An arginine stands in a loop beside a largely nonpolar helical surface on the target, glutathione peroxidase from Eubacteriales. A 93-residue minibinder is modelled against this site.

Target sequence: MKKYVTTRKVYKAVKKYDHQQFDDFCTRVYMNGYEDGKKAVPGVDVEEILKAVSDVRGVGPALAGKIKAAVNDLFQKSEVKENEK

Starting binder: PSPAEIELAEARRDFRRESRTFAELIERETSPERRELIQEAFAEAFVEDLQRLAEISRKLGPLGVKDVFFEMVERFLRIMKRSAELDEAAANQ

Here is the predicted structure of the unmutated complex.
């Protein structure tokens, strides 16, 4: 959604990038393009998935909340952090 | 394959079996009220499957589990959508 609002600003910033900044930008574009390229797969948007699941009969507010938490946890970056008991 | 990749394959296989079972239950059930109970049970199981996948994701990263996640969501939504279609057909009878 907000990409079109920042397109001109992003263009001007990219022109000034050093090599590392440019590599970082390309990595972000690749990650976004990868998600867009999976149109049959919900690379579109986690919120769209959560809305679709929440609209399902049999999924009440409590279950929808648990699904949201699990999905958000799933898409966390790989980290050393452990969720211990 | 790594232990986490084995866990991922097992989670995928277990979900496929589970989703098939729920799909068959939904398809055979004629009572909308009973079908709703089946949907609730599947949604509860789906939460557990997602939690299992999230644990694996901490080991493999989100890209490592993304295909399994999307398969799980796709099957869940398709099965639940089918249940709603059956409810509508019953209401129109």
């Amino acid at each position: 959604m907000k990409k079109y609002v920042t397109t001109r600003k992003v263009y001007k910033a990219v022109k000034k990038y050093d090599h590392q900044q440019f590599d970082d930008f390309c990595t972000r574009v690749y990650m976004n393009g990868y998600e867009d390229g999976k149109k049959a797969v919900p690379g579109v948007d986690v919120e769209e998935i959560l809305k679709a699941v929440s609209d399902v009969r049999g999924v009440g507010p409590a279950l929808a909340g648990k699904i949201k938490a699990a999905v958000n946890d799933l898409f966390q970056k790989s980290e050393v952090k452990e969720n211990e008991k | 394959p790594s232990p986490a990749e084995i866990e991922l394959a097992e989670a995928r296989r277990d979900f496929r079996r589970e989703s098939r079972t729920f799909a068959e239950l939904i398809e055979r059930e004629t009572s909308p009220e009973r079908r709703e109970l089946i949907q609730e049970a599947f949604a509860e199981a789906f939460v557990e499957d997602l939690q299992r996948l999230a644990e694996i994701s901490r080991k493999l990263g989100p890209l490592g589990v993304k295909d399994v996640f999307f398969e799980m969501v796709e099957r869940f939504l398709r099965i639940m959508k089918r249940s709603a279609e059956l409810d509508e057909a019953a209401a129109n009878q």

Every structure and binding outcome here comes from computation, not experiment. Each round edits the current lead, the best binder so far.

Q: If the A43L variant were made, would it be expected to lose grip on the target?

A: Yes, its predicted grip loosens. Binder Ala43, on helix 2, only grazes target Gly58, Val59 and Leu63. With leucine, no reliable bound arrangement emerges, which suggests there is too little room for a larger side chain.

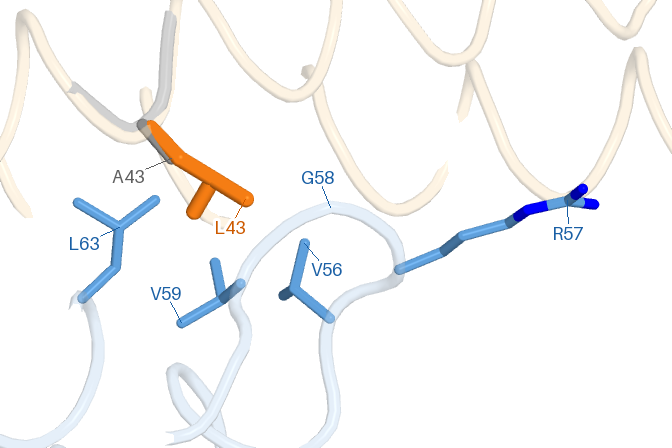
A43L is overlaid on the earlier pose near target Gly58, Val59 and Leu63, with the old side chain gray, the new one orange and target residues blue. Throughout, dashed lines are the polar contacts of just the one model drawn; the discussion ignores those that don't recur across predictions.

Q: Which better describes the Q39W and S57L variant: stronger than the current lead, or weaker?

A: Far weaker, by prediction. On binder helix 2, Gln39 and Ser57 hydrogen-bond to the backbone of target Arg57 and Leu74, respectively. The variant cannot be placed with confidence. Bulky replacements may disrupt these bonds, though either edit could be responsible.

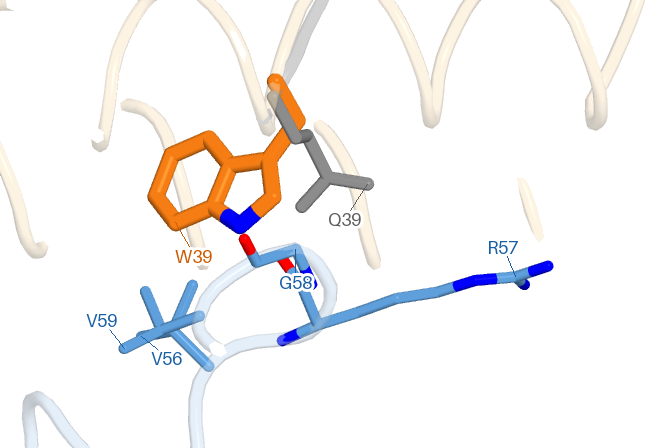
Q39W is overlaid on the earlier pose beside target Val56 through Val59.

Q: Is the design a worse binder after E36D and A54F?

A: Yes, it is predicted to bind far worse. On binder helix 2, Glu36 rests against target Arg57, and binder Ala54 against target Asp73 and Leu74. The variant gives no convincing complex. Phenylalanine may crowd the target helix, but the shorter aspartate could also contribute.

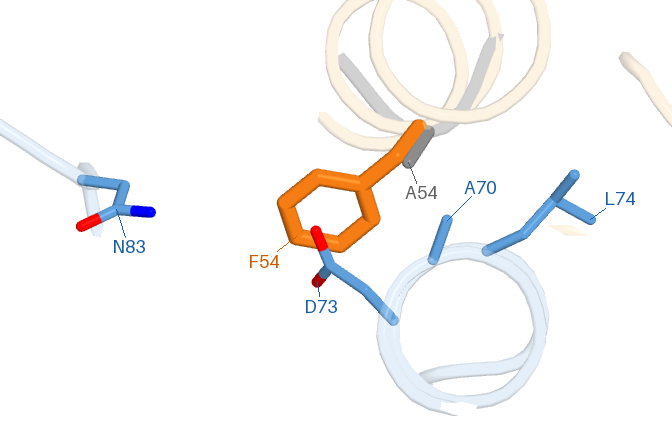
A54F is overlaid on the earlier pose near target Ala70, Asp73 and Leu74.

Q: Would L53Y with P62A loosen the binder's grip?

A: Yes, the modelled grip loosens greatly. Binder Leu53 (helix 2) meets target Leu74, while binder Pro62 (helix 3) meets target Phe75 and Lys77. The variant's placement is uncertain, so tyrosine's bulk and the loss of proline's rigid ring both remain possible causes.

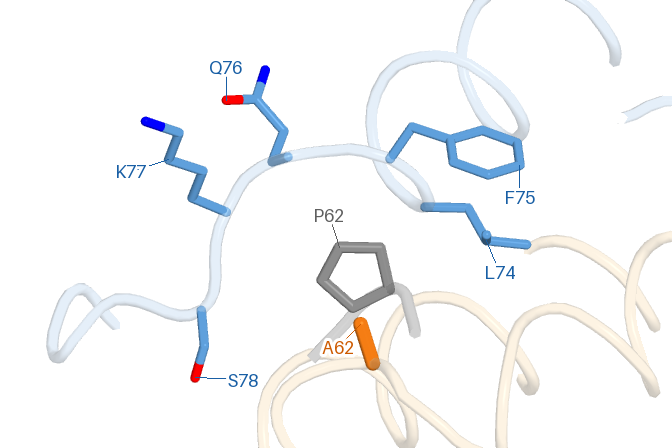
P62A is overlaid on the earlier pose near target Leu74, Phe75 and Lys77.

Q: Is the E40L variant stronger or weaker than the current lead?

A: It is predicted to be weaker. Binder Glu40, on helix 2, lies against target Gly58, whereas leucine only brushes target Leu63. The binder shifts and its Glu36 leaves target Arg57, so poorer seating along the loop may explain the decline.

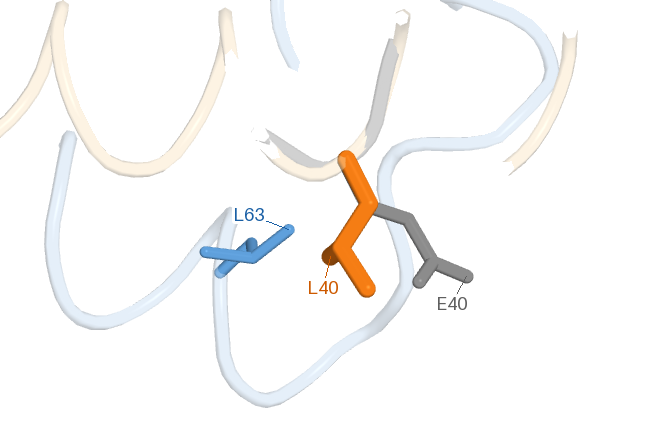
E40L appears near target Leu63, with the old binder overlaid on the new pose.

Q: Does the design bind worse after P62I and F69V?

A: Yes, computed binding is worse. On binder helix 3, Ile62 touches target Leu74 and Phe75. Binder Val69 keeps those same partners but loses phenylalanine's reach to target Ile49 and Val71. The binder moves, gaining contacts with target Val59, Leu63 and Ala70 but losing others, including its Ser57 hydrogen bond. Neither edit can be blamed alone.

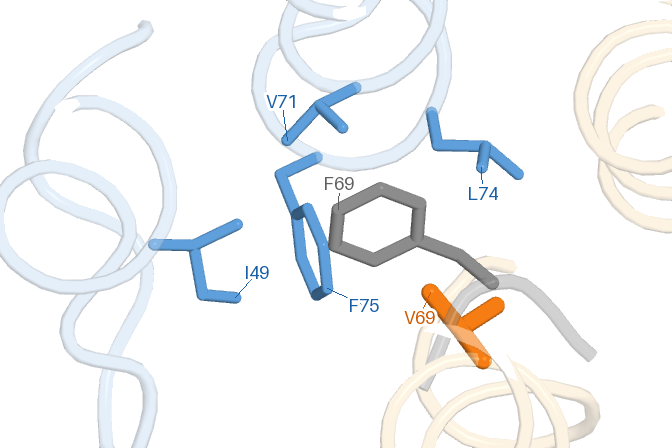
F69V is shown among target Ile49, Val71, Leu74 and Phe75.

Q: Would a P62Y variant lose grip?

A: Yes, its predicted grip slackens. At this position on binder helix 3, tyrosine keeps target Phe75 and trades target Lys77 for Leu74. The binder shifts, and its Ser57 and Val65 both lose target Leu74, the serine's hydrogen bond included. The large ring seems to displace its neighbors.

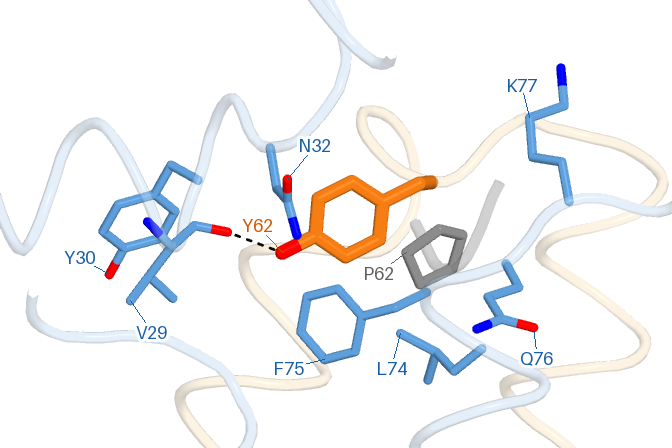
P62Y is shown near target Tyr30, Leu74, Phe75 and Lys77.

Q: Do E36R and S57T make a stronger binder or a weaker one?

A: A weaker one, as modelled. Both sit on binder helix 2, and the pose shifts. Binder Arg36 still touches target Arg57 but brings like charges together. Binder Thr57 stays against target Leu74 without serine's hydrogen bond. Either change could be costly.

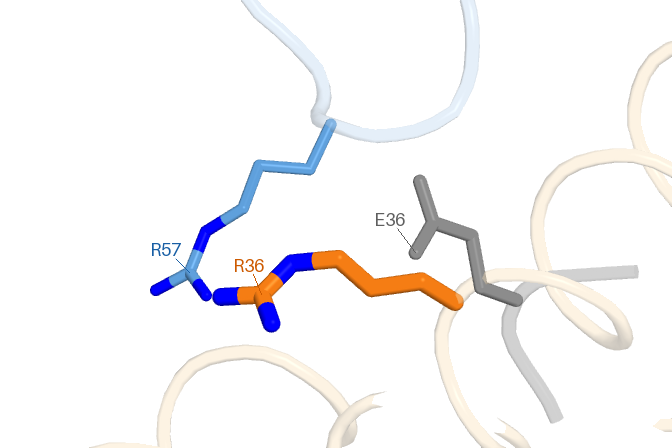
E36R is shown beside target Arg57.

Q: Is the design a worse binder after F69I?

A: Yes, it is predicted to bind far worse. Binder Phe69, on helix 3, spans target Ile49, Val71, Leu74 and Phe75, and isoleucine yields no trustworthy pose. This nonpolar cluster apparently needs the breadth of the ring.

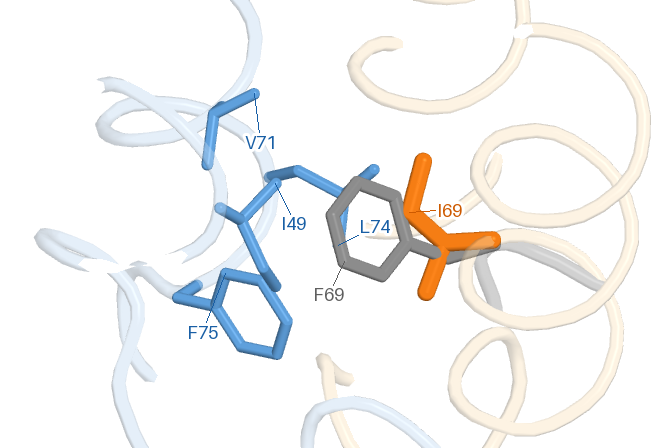
F69I is overlaid on the earlier pose among target Ile49, Val71, Leu74 and Phe75.

Q: Would a V47L variant lose grip?

A: No, its predicted grip tightens, and it replaces the starting design as the current lead. Binder Val47, on helix 2, contacts target Lys66 and Ile67, and leucine also reaches target Leu63. The broader nonpolar packing probably outweighs a shift that parts binder Glu36 from target Arg57.

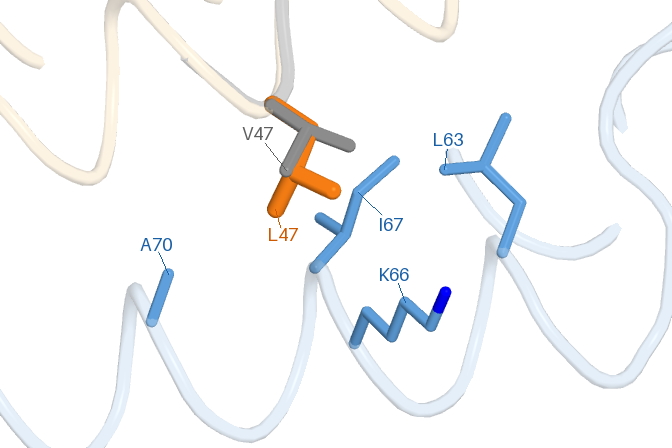
V47L appears near target Leu63, Lys66 and Ile67, with the old binder overlaid on the new pose.

Q: Which better describes the F70L variant: stronger or weaker?

A: Stronger, by prediction, so it becomes the current lead. On binder helix 3, Phe70 touches target Phe25 and Ile49, whereas leucine meets target Val44. The binder resettles, and its Lys66 gains target Val41, Val44 and a hydrogen bond to the backbone of target Pro42. The smaller side chain may let this loop approach.

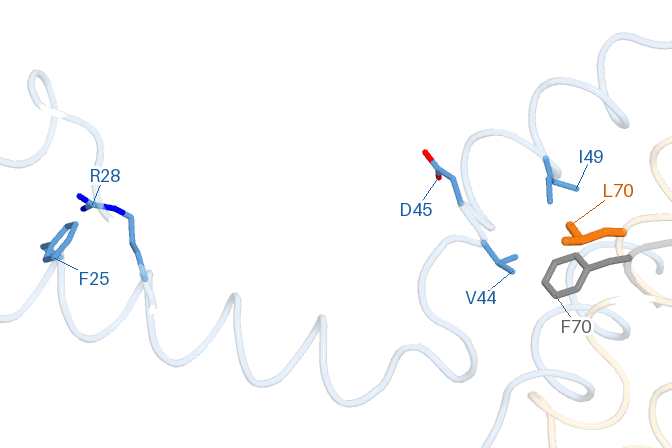
F70L is shown near target Phe25, Val44 and Ile49.

Q: Does the design bind worse after R58T and K66L?

A: Yes, modelled binding is worse. Binder position 58, on helix 2, has no lasting contact in either design. On helix 3, binder Leu66 touches target Phe75 but gives up lysine's packing and hydrogen bond along the target's Val41 loop, a plausible cost, though neither edit is tried alone.

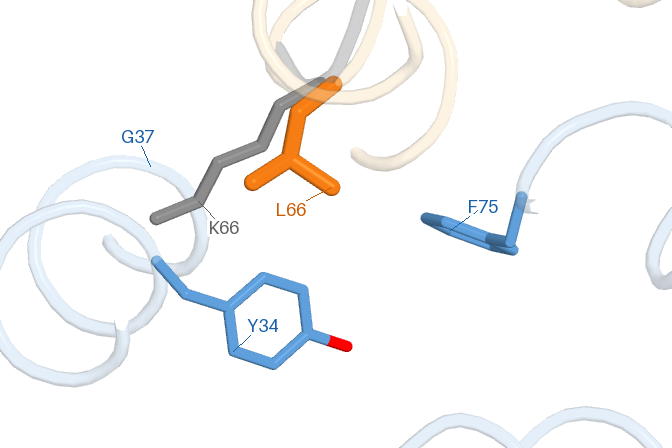
K66L appears near target Tyr34, Gly37 and Phe75, with the old binder overlaid on the new pose.

Q: Would E55R with S57A loosen the grip?

A: No, the predicted grip stays about the same, and the current lead stands. On binder helix 2, position 55 holds no steady contact with either charge. Binder Ala57 still meets target Leu74 without the hydrogen bond, while binder Lys66 loses target Val44. Smallness may matter more than the bond at binder position 57.

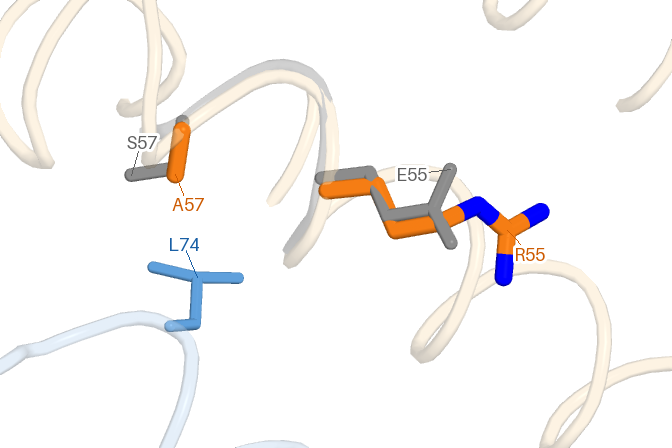
S57A and E55R are shown with target Leu74.

Q: Is the L77Y variant stronger or weaker than the current lead?

A: It is computed to be weaker. Binder Leu77, on helix 3, covers target Ala52 and Val53, and tyrosine swaps the latter for target Val56. Although binder Leu50 gains target Ile67, the long, polar-tipped ring probably fits this patch less well.

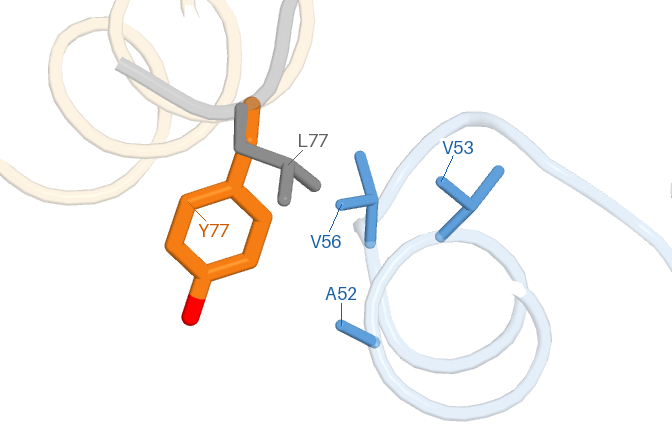
L77Y is shown against target Ala52, Val53 and Val56.

Q: Is the design a worse binder after E74R?

A: No, predicted binding is about the same, and the edit is not kept. Neither side chain at this position on binder helix 3 steadily touches the target, which likely explains why reversing the charge matters little.

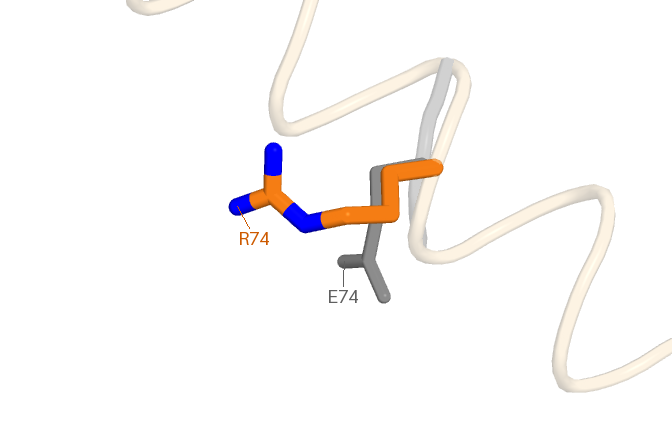
E74R is shown with no target residue close enough to draw.

Q: Would a variant with E36L and S83A lose grip?

A: No, its expected grip tightens, and both edits enter the current lead. On binder helix 2, Glu36 has no stable partner by now, whereas leucine lies against target Arg57, perhaps along its nonpolar stalk. Binder position 83, on helix 3, makes no steady contact either way, but alanine may favor the helix, so the credit cannot be divided.

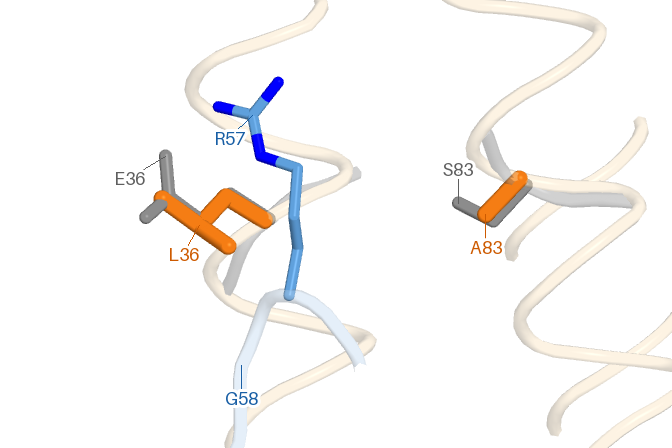
E36L and S83A are shown with target Arg57 and Gly58.

Q: Does E44D make a stronger binder or a weaker one?

A: Neither; predicted binding is roughly equivalent, and the current lead stays. Binder Glu44, on helix 2, leans on target Leu63, which the shorter aspartate scarcely reaches. That contact seems to contribute little.

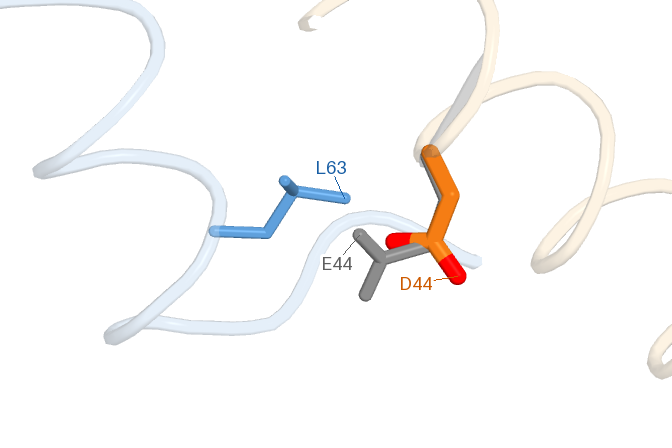
E44D is shown beside target Leu63.

Q: Does the design bind worse after L36I?

A: No, it is modelled to bind about the same, so leucine stays. Isoleucine at this position on binder helix 2 still rests on target Arg57, and binder Gln39 gains a hydrogen bond to that arginine without clear benefit. Either branched side chain appears to serve.

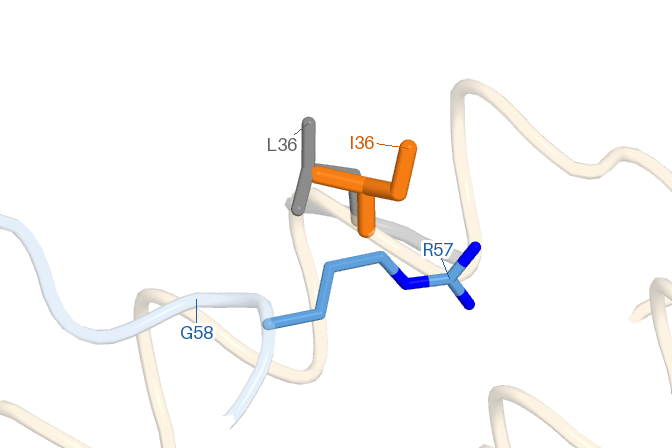
L36I is shown near target Arg57 and Gly58.

The best design overall carries E36L, V47L, F70L and S83A. It is predicted to bind far better than the start, with a confidently modelled interface.

Final binder: PSPAEIELAEARRDFRRESRTFAELIERETSPERRLLIQEAFAEAFLEDLQRLAEISRKLGPLGVKDVFLEMVERFLRIMKRAAELDEAAANQ

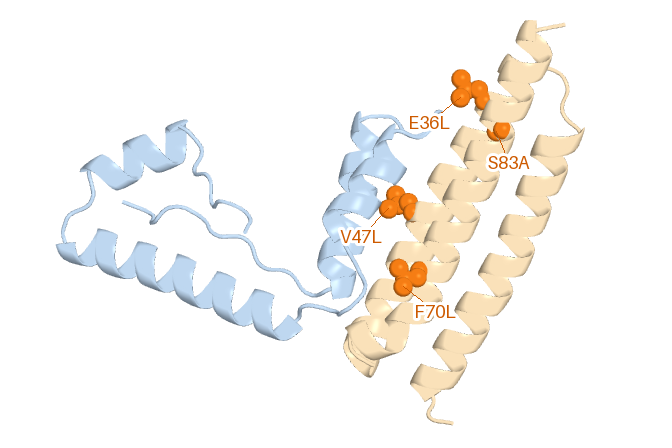
The final complex shows the target in pale blue and the binder in pale orange, with side chains that differ from the start as orange spheres.

The predictions favor a binder that lays well-sized nonpolar side chains along two helices. Binder Phe69 supplies a broad ring for target Ile49, Val71, Leu74 and Phe75. Leucine suits binder position 47 against target Leu63, Lys66 and Ile67, position 70 against target Val44, and position 77 against target Ala52 and Val53. Leucine or isoleucine at binder position 36 suits target Arg57. At the target's loops, the favored designs keep binder Gln39 and Lys66 for backbone hydrogen bonds, and binder Glu40 against target Gly58.

The predictions also favor keeping binder position 43 small and, judging from paired edits, perhaps positions 54 and 57 too. Binder positions 44, 55 and 74 tolerate the changes tried. The things to avoid on the binder are a smaller branched residue at 69, tyrosine at 62 or 77, and probably a positive charge facing target Arg57.